# Designing a minibinder against a Solanum RNase H family protein

The target, an RNase H family protein from Solanum (possibly just one domain): MEVMKNFTESQDKRIGSSIEKMGDRDRSDVRGQVYSILESPVFELYTTEQRIKAAMILCKDDKKMELFLRMGEHDRQTMMWMAVHDKL

The starting design, a 67-residue minibinder: SIRRRAFAALLRMFFSLGLATPDEGRAVQALLDEDERAEPGTPAEARLIERLADLARQIRARVDANS

The predicted pose of the binder on its target:
């Protein structure tokens, strides 16, 4: 039972809520998290080259990184496929 | 099993996006029907996981070759 309304008022973080305003360390951490997921067994059928390609595409767009980190496994499969095949 | 869910999700994606040929689509549907019945932690599940993976590899390789 999570009572704390947080951040649908992500508005309340507007000063730093845009991912474009992230500091270099925070962005580096987010990129590490994205690549960690891409290395997981969920994506074992992809080659290393495909994982790197997807990482580069996802990590160049802070909004895509944030979305990828928040979505569930089903959606991550679709987003990974789209990245590898240039559909993003 | 993480692998089982991942391969099934990938096959469903190929089917829903129209990336499977008619023959592949029938194979996907047959395997997903089996996936509904397989008991976790059995040799039958282990064999199913590899069949899901094999079909996913087959479809992905063909899609990659055609793109």
């Amino acid at each position: 039972m999570e009572v704390m309304k947080n951040f649908t008022e992500s508005q309340d973080k507007r000063i730093g809520s845009s991912i474009e305003k992230m500091g270099d360390r925070d962005r580096s951490d987010v990129r590490g998290q994205v690549y960690s997921i891409l290395e997981s067994p969920v994506f074992e059928l992809y080659t290393t080259e495909q994982r790197i390609k997807a990482a580069m595409i996802l990590c160049k767009d802070d909004k895509k990184m944030e979305l990828f980190l928040r979505m569930g496994e089903h959606d991550r499969q679709t987003m990974m496929w789209m990245a590898v095949h240039d559909k993003l | 099993s993480i692998r089982r869910r991942a391969f099934a999700a990938l096959l469903r994606m190929f089917f829903s996006l129209g990336l499977a040929t008619p023959d592949e689509g029938r194979a996907v549907q047959a395997l997903l029907d089996e996936d509904e019945r397989a008991e976790p932690g059995t040799p039958a599940e282990a064999r199913l996981i590899e069949r899901l993976a094999d079909l996913a590899r087959q479809i992905r390789a063909r899609v990659d070759a055609n793109s």

The site mixes hydrophobic target residues (Val42, Leu45, Trp81) with charged and polar ones (Glu44, Gln50, Glu73, His74, Thr78, His85). The binder meets it mainly with helices 1 and 3. All structures and outcomes here are computed rather than measured, with each effect coming from a comparison of predicted interfaces. Every trial is compared with the working design, the best one so far.

## Trial 1

The variant with arginine in place of Leu10 and histidine in place of Ser67 is predicted to keep about the same affinity. It docks differently, though. The old residues only graze the site, whereas Arg10 hydrogen-bonds to the target's Thr48 and His67 rests on its Asp29, Gly32 and Gln33. Neither mutation is kept.

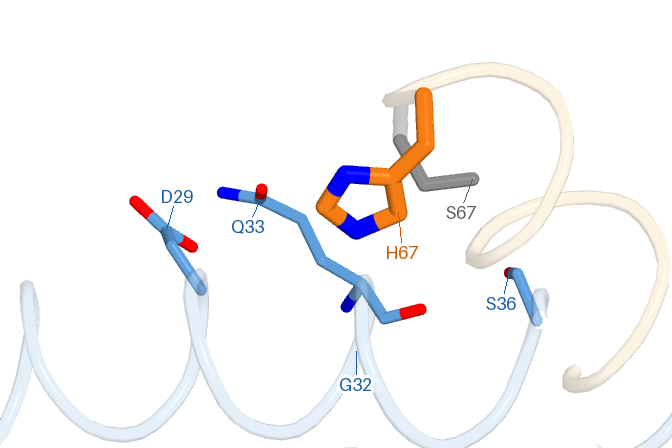
Histidine in place of Ser67 near target Asp29, Gly32, Gln33 and Ser36, with the old binder laid onto the new pose (old side chain gray, new orange, target blue). Each close-up shows one of several predicted models, with close polar atoms joined by dashes; the text follows the consensus of the predictions, so the two can differ.

## Trial 2

If the binder takes on isoleucine in place of Arg60, its predicted engagement is greatly enhanced. Arg60, on helix 3, hydrogen-bonds to the target's Gln50 and Leu45 backbone, while isoleucine merely brushes Leu45 and Trp81. These contacts don't explain the gain, though a bulky guanidinium may be awkward here. This becomes the working design.

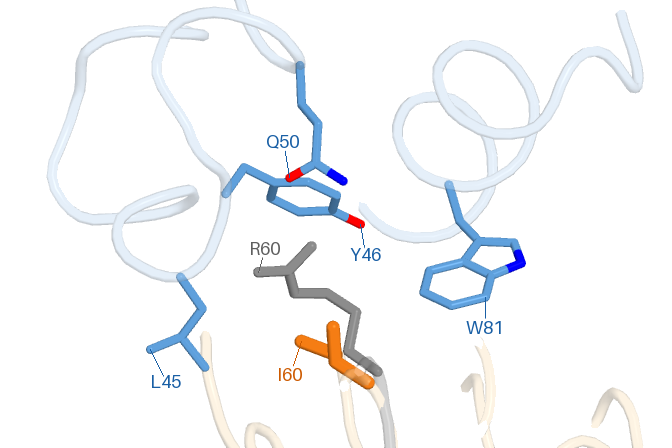
Isoleucine in place of Arg60, with target Leu45, Tyr46, Gln50 and Trp81.

## Trial 3

Basically, histidine in place of Phe7, valine in place of Leu17 and asparagine in place of Asp64 push predicted binding sharply downward. His7 preserves the packing against the target's Glu44 and Leu45 and adds a hydrogen bond to Glu44. However, Val17 loses a faint contact with target Thr78, and Asn64 loses the hydrogen bond to target His85. The blame can't be divided, and all three are dropped.

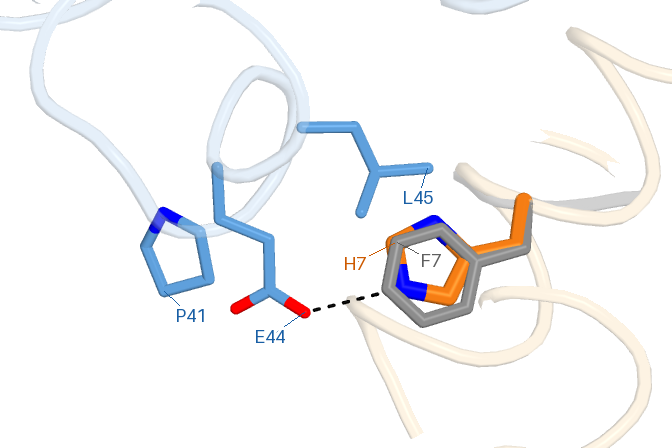
Histidine in place of Phe7, with target Pro41, Glu44 and Leu45.

## Trial 4

The variant with alanine in place of Val63 loses modelled affinity. Valine on helix 3 lies against the target's Trp81, while alanine contacts His85 instead. A lone methyl probably covers too little of the indole ring, so valine stays.

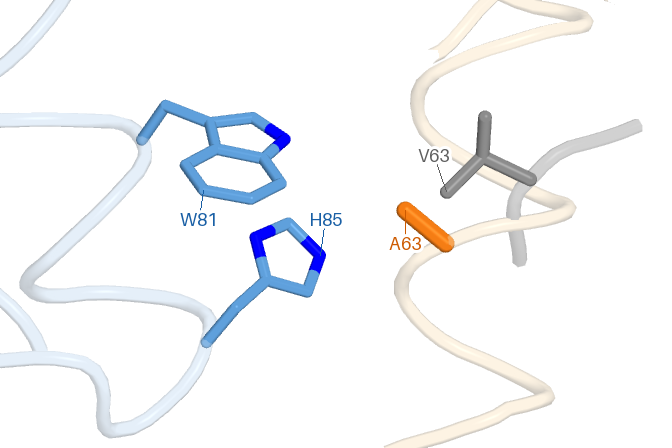
Alanine in place of Val63, with target Trp81 and His85.

## Trial 5

With glycine in place of Ile60, engagement is expected to be badly impaired. The light contacts with the target's Leu45 and Trp81 disappear. Glycine likely leaves a gap and may also loosen helix 3, so isoleucine stays.

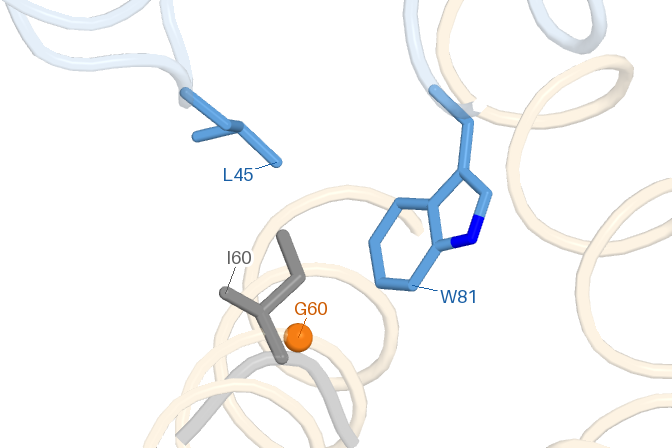
Glycine in place of Ile60, with target Leu45 and Trp81.

## Trial 6

Valine in place of Ala6 sends predicted binding steeply downward. Both residues sit against the target's Val42 and make a backbone hydrogen bond to Gln77. With valine, though, binder Arg3 stops packing against Glu44, and Leu10 against Gln77. The branched side chain seems to wedge helix 1 away, and alanine is retained.

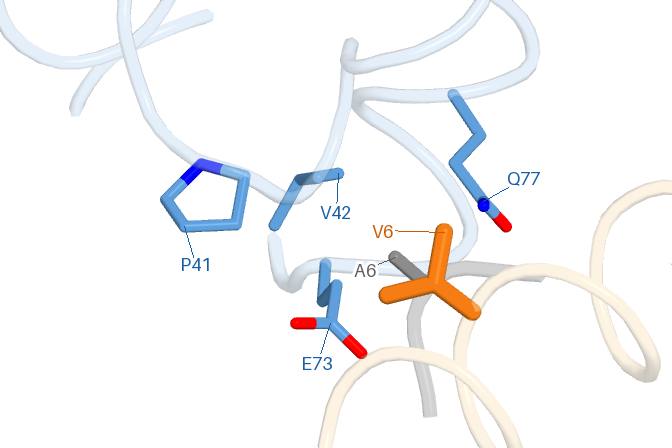
Valine in place of Ala6, with target Pro41, Val42, Glu73 and Gln77.

## Trial 7

The variant with glutamine in place of Arg3, tyrosine in place of Arg5 and glutamine in place of Asp64 loses a great deal of predicted affinity. The original arginines form salt bridges with the target's Glu44 and Glu73, and Asp64 hydrogen-bonds to its His85. With all three charges gone, no reliable docking emerges, though the individual costs are unknown. The set is discarded.

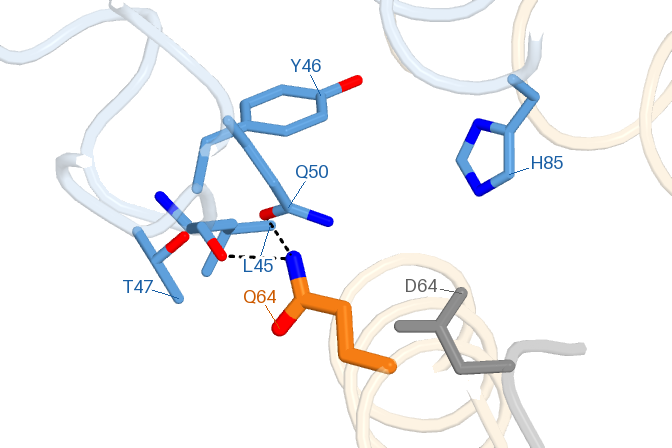
Glutamine in place of Asp64, with target Leu45, Tyr46, Thr47, Gln50 and His85.

## Trial 8

If the binder takes on serine in place of Leu10 and histidine in place of Met13, its engagement will likely be severely impaired. Leu10 normally leans on the target's Gln77, and Met13 on Thr78 and Trp81. The variant cannot be placed with confidence, plausibly because the middle of helix 1 loses its greasy face. Both mutations are dropped.

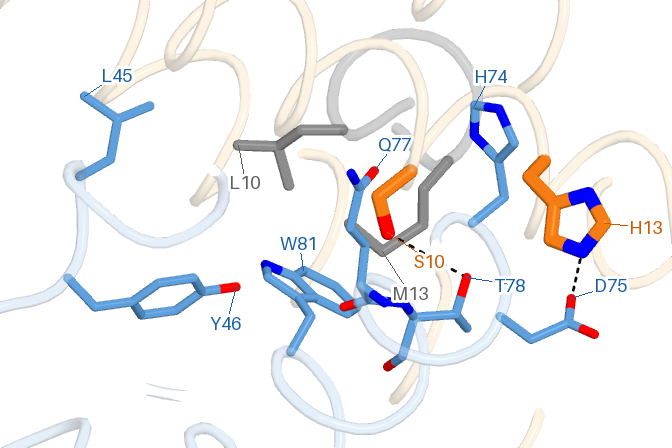
Serine in place of Leu10 and histidine in place of Met13, with target residues including Gln77, Thr78 and Trp81.

## Trial 9

Basically, valine in place of Arg57 pushes computed binding downward. Either side chain reaches from helix 3 to the target's Leu45, and binder Arg12 even gains contact with His74, so the contacts offer no clear reason. Valine's poor helix propensity may matter. Arginine stays.

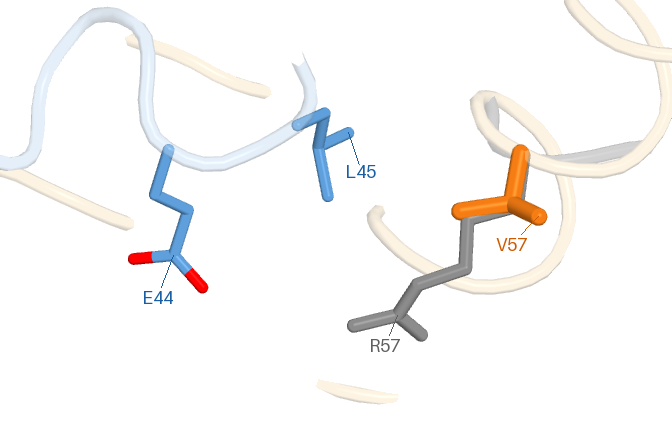
Valine in place of Arg57, with target Glu44 and Leu45.

## Trial 10

The variant with valine in place of Ala8, glutamate in place of Ala9 and asparagine in place of Leu10 suffers a large predicted loss of affinity. Position 8 stays clear of the target. Glu9 trades packing for a hydrogen bond at target His74, and Asn10 trades it for a backbone hydrogen bond at Gln77. The binder shifts, and Ala6 loses its own bond to Gln77, so the new bonds may come at the expense of fit. None is kept.

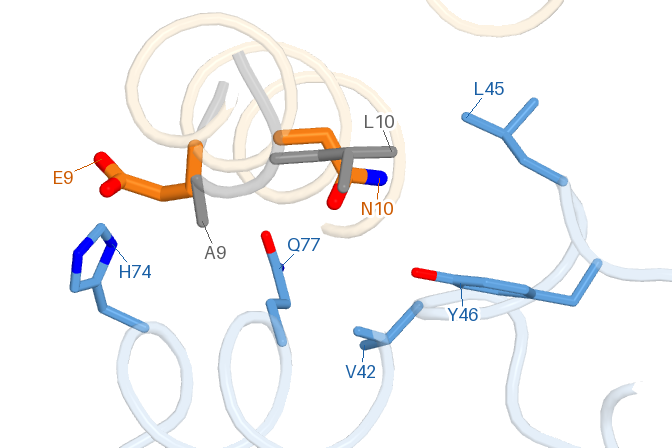
Asparagine in place of Leu10 and glutamate in place of Ala9, with target Val42, Leu45, Tyr46, His74 and Gln77.

## Trial 11

Given serine in place of Ala9 and glutamate in place of Ser16, the binder's engagement will likely be enhanced. Where Ala9 simply rests on the target's His74, Ser9 hydrogen-bonds to it through both side chain and backbone. Glu16 reaches that histidine too, which Ser16 does not, and binder Arg12 settles against it. The imidazole seems well suited to this polar surround, though the credit belongs to the pair. Both enter the working design.

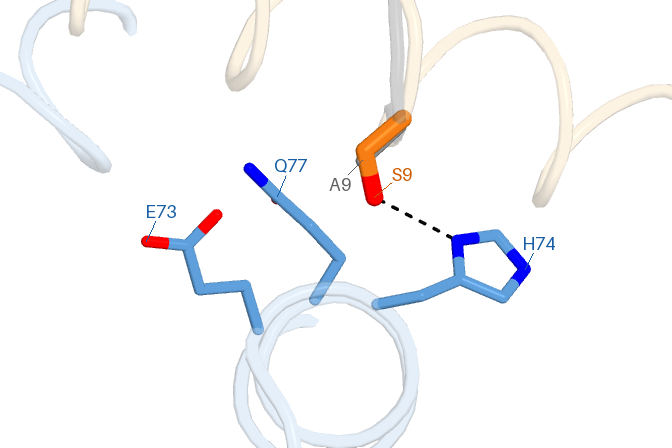
Serine in place of Ala9, with target Glu73, His74 and Gln77.

## Trial 12

Phenylalanine in place of Leu10, asparagine in place of Arg12 and methionine in place of Leu17 drive predicted binding far downward. Position 10 moves its contact from the target's Gln77 to Trp81, Asn12 hardly reaches His74, and Met17, like leucine, just skims Thr78. Hydrogen bonds from binder Ser9, Glu16 and Asp64 also go, suggesting a widely disturbed fit. All three mutations are dropped.

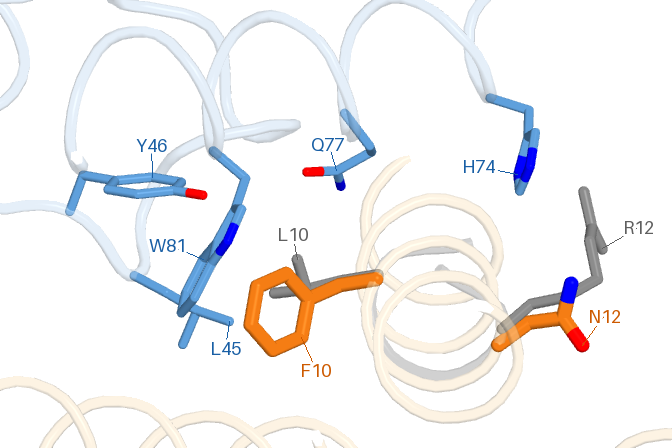
Phenylalanine in place of Leu10 and asparagine in place of Arg12, with target Leu45, Tyr46, His74, Gln77 and Trp81.

## Trial 13

The variant with tyrosine in place of Phe14, arginine in place of Gln58 and lysine in place of Ile60 gains predicted affinity. Tyr14 touches the target's Trp81 more lightly than phenylalanine, and position 58 has no lasting contact either way. Lys60 keeps isoleucine's contact with Leu45, adds Tyr46, and hydrogen-bonds to Gln50 and the Leu45 backbone. Elsewhere, binder Leu17, Asp64 and Ser67 gain contacts with Trp81, Gln50 and His85, respectively.

Lysine may offer arginine's bonds with a slimmer tip, but it isn't tested alone. All three join the working design.

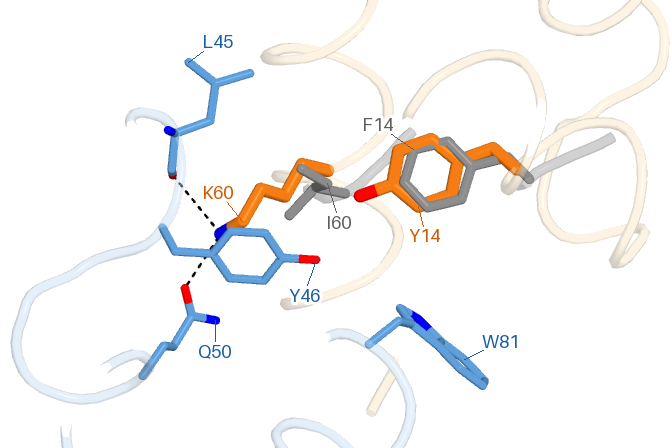
Lysine in place of Ile60 and tyrosine in place of Phe14, with target Leu45, Tyr46, Gln50 and Trp81.

## Trial 14

If the binder takes on aspartate in place of Arg5, aspartate in place of Glu16 and alanine in place of Val63, its modelled engagement is heavily impaired. The salt bridge to the target's Glu73 goes, and Asp5 may even repel that residue. Asp16 appears too short to reach His74, and Ala63 loses a light touch on Trp81. Binder Arg3, Leu10 and Lys60 also shed contacts. The set is rejected.

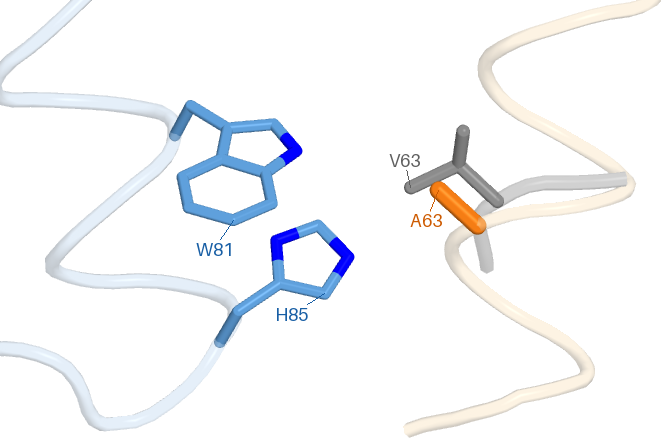
Alanine in place of Val63, with target Trp81 and His85.

## Trial 15

Basically, leucine in place of Ala6, valine in place of Leu17 and tyrosine in place of Leu19 push expected binding strongly downward. Ala6 ordinarily nestles against the target's Val42, and both leucines against Trp81, but this variant finds no convincing placement. Crowding at position 6 would echo trial 6, although the other mutations may contribute. None is carried forward.

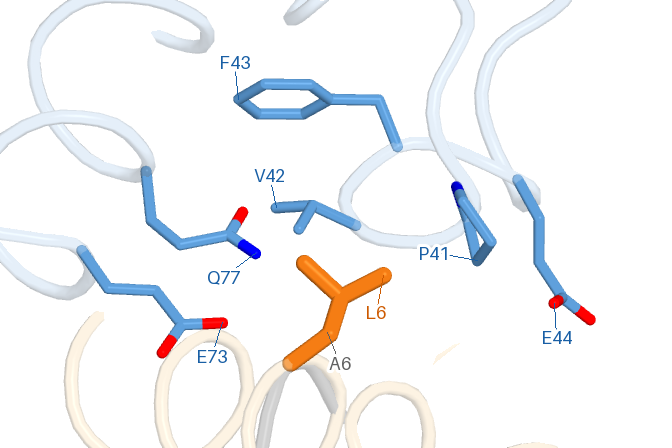
Leucine in place of Ala6, with the variant laid onto the earlier pose, near target residues including Pro41, Val42 and Gln77.

## Trial 16

The variant with methionine in place of Leu10 and tyrosine in place of Glu16 roughly keeps its predicted affinity. Met10 extends leucine's contact with the target's Gln77 to Leu45 and Tyr46. Meanwhile, Tyr16 gives up the hydrogen bond to His74, and binder Ser9 and Arg12 lose some of their hold there. Gains and losses may cancel, and the working design stands.

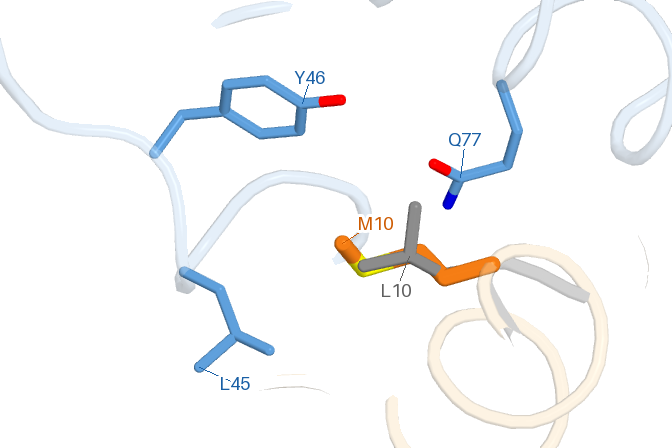
Methionine in place of Leu10, with target Leu45, Tyr46 and Gln77.

## What this target wants

The best design overall comes from trial 13 and is predicted to bind far better than the start: SIRRRAFASLLRMYFELGLATPDEGRAVQALLDEDERAEPGTPAEARLIERLADLARRIKARVDANS

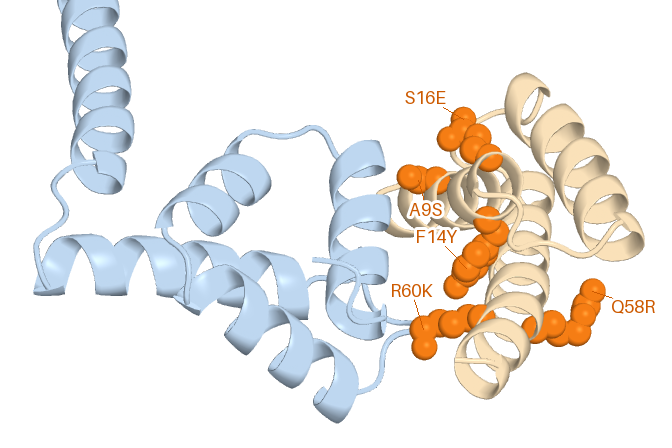
The final complex, with the target pale blue, the binder pale orange and side chains that differ from the start as orange spheres.

On binder helix 1, the predictions favor arginines at 3 and 5, facing the target's Glu44 and Glu73, and a small alanine at 6 against Val42. They favor Ser9 and Glu16, with Arg12 alongside, around target His74. Binder Phe7, Leu10, Met13, Leu17 and loop residue Leu19 supply hydrophobic packing from the target's Leu45 across to Trp81. Much of this evidence comes from combined mutations.

On helix 3, the predictions favor Arg57 over valine, Val63 over alanine, and Asp64 facing target Gln50 and His85. Position 60 does best with isoleucine or, alongside Tyr14 and Arg58, lysine, whose chain lies against target Leu45 and Tyr46 while its tip hydrogen-bonds.

The predictions argue against extra bulk at 6, glycine or arginine at 60, removing the paired charges, and trading helix 1's central packing for short polar side chains.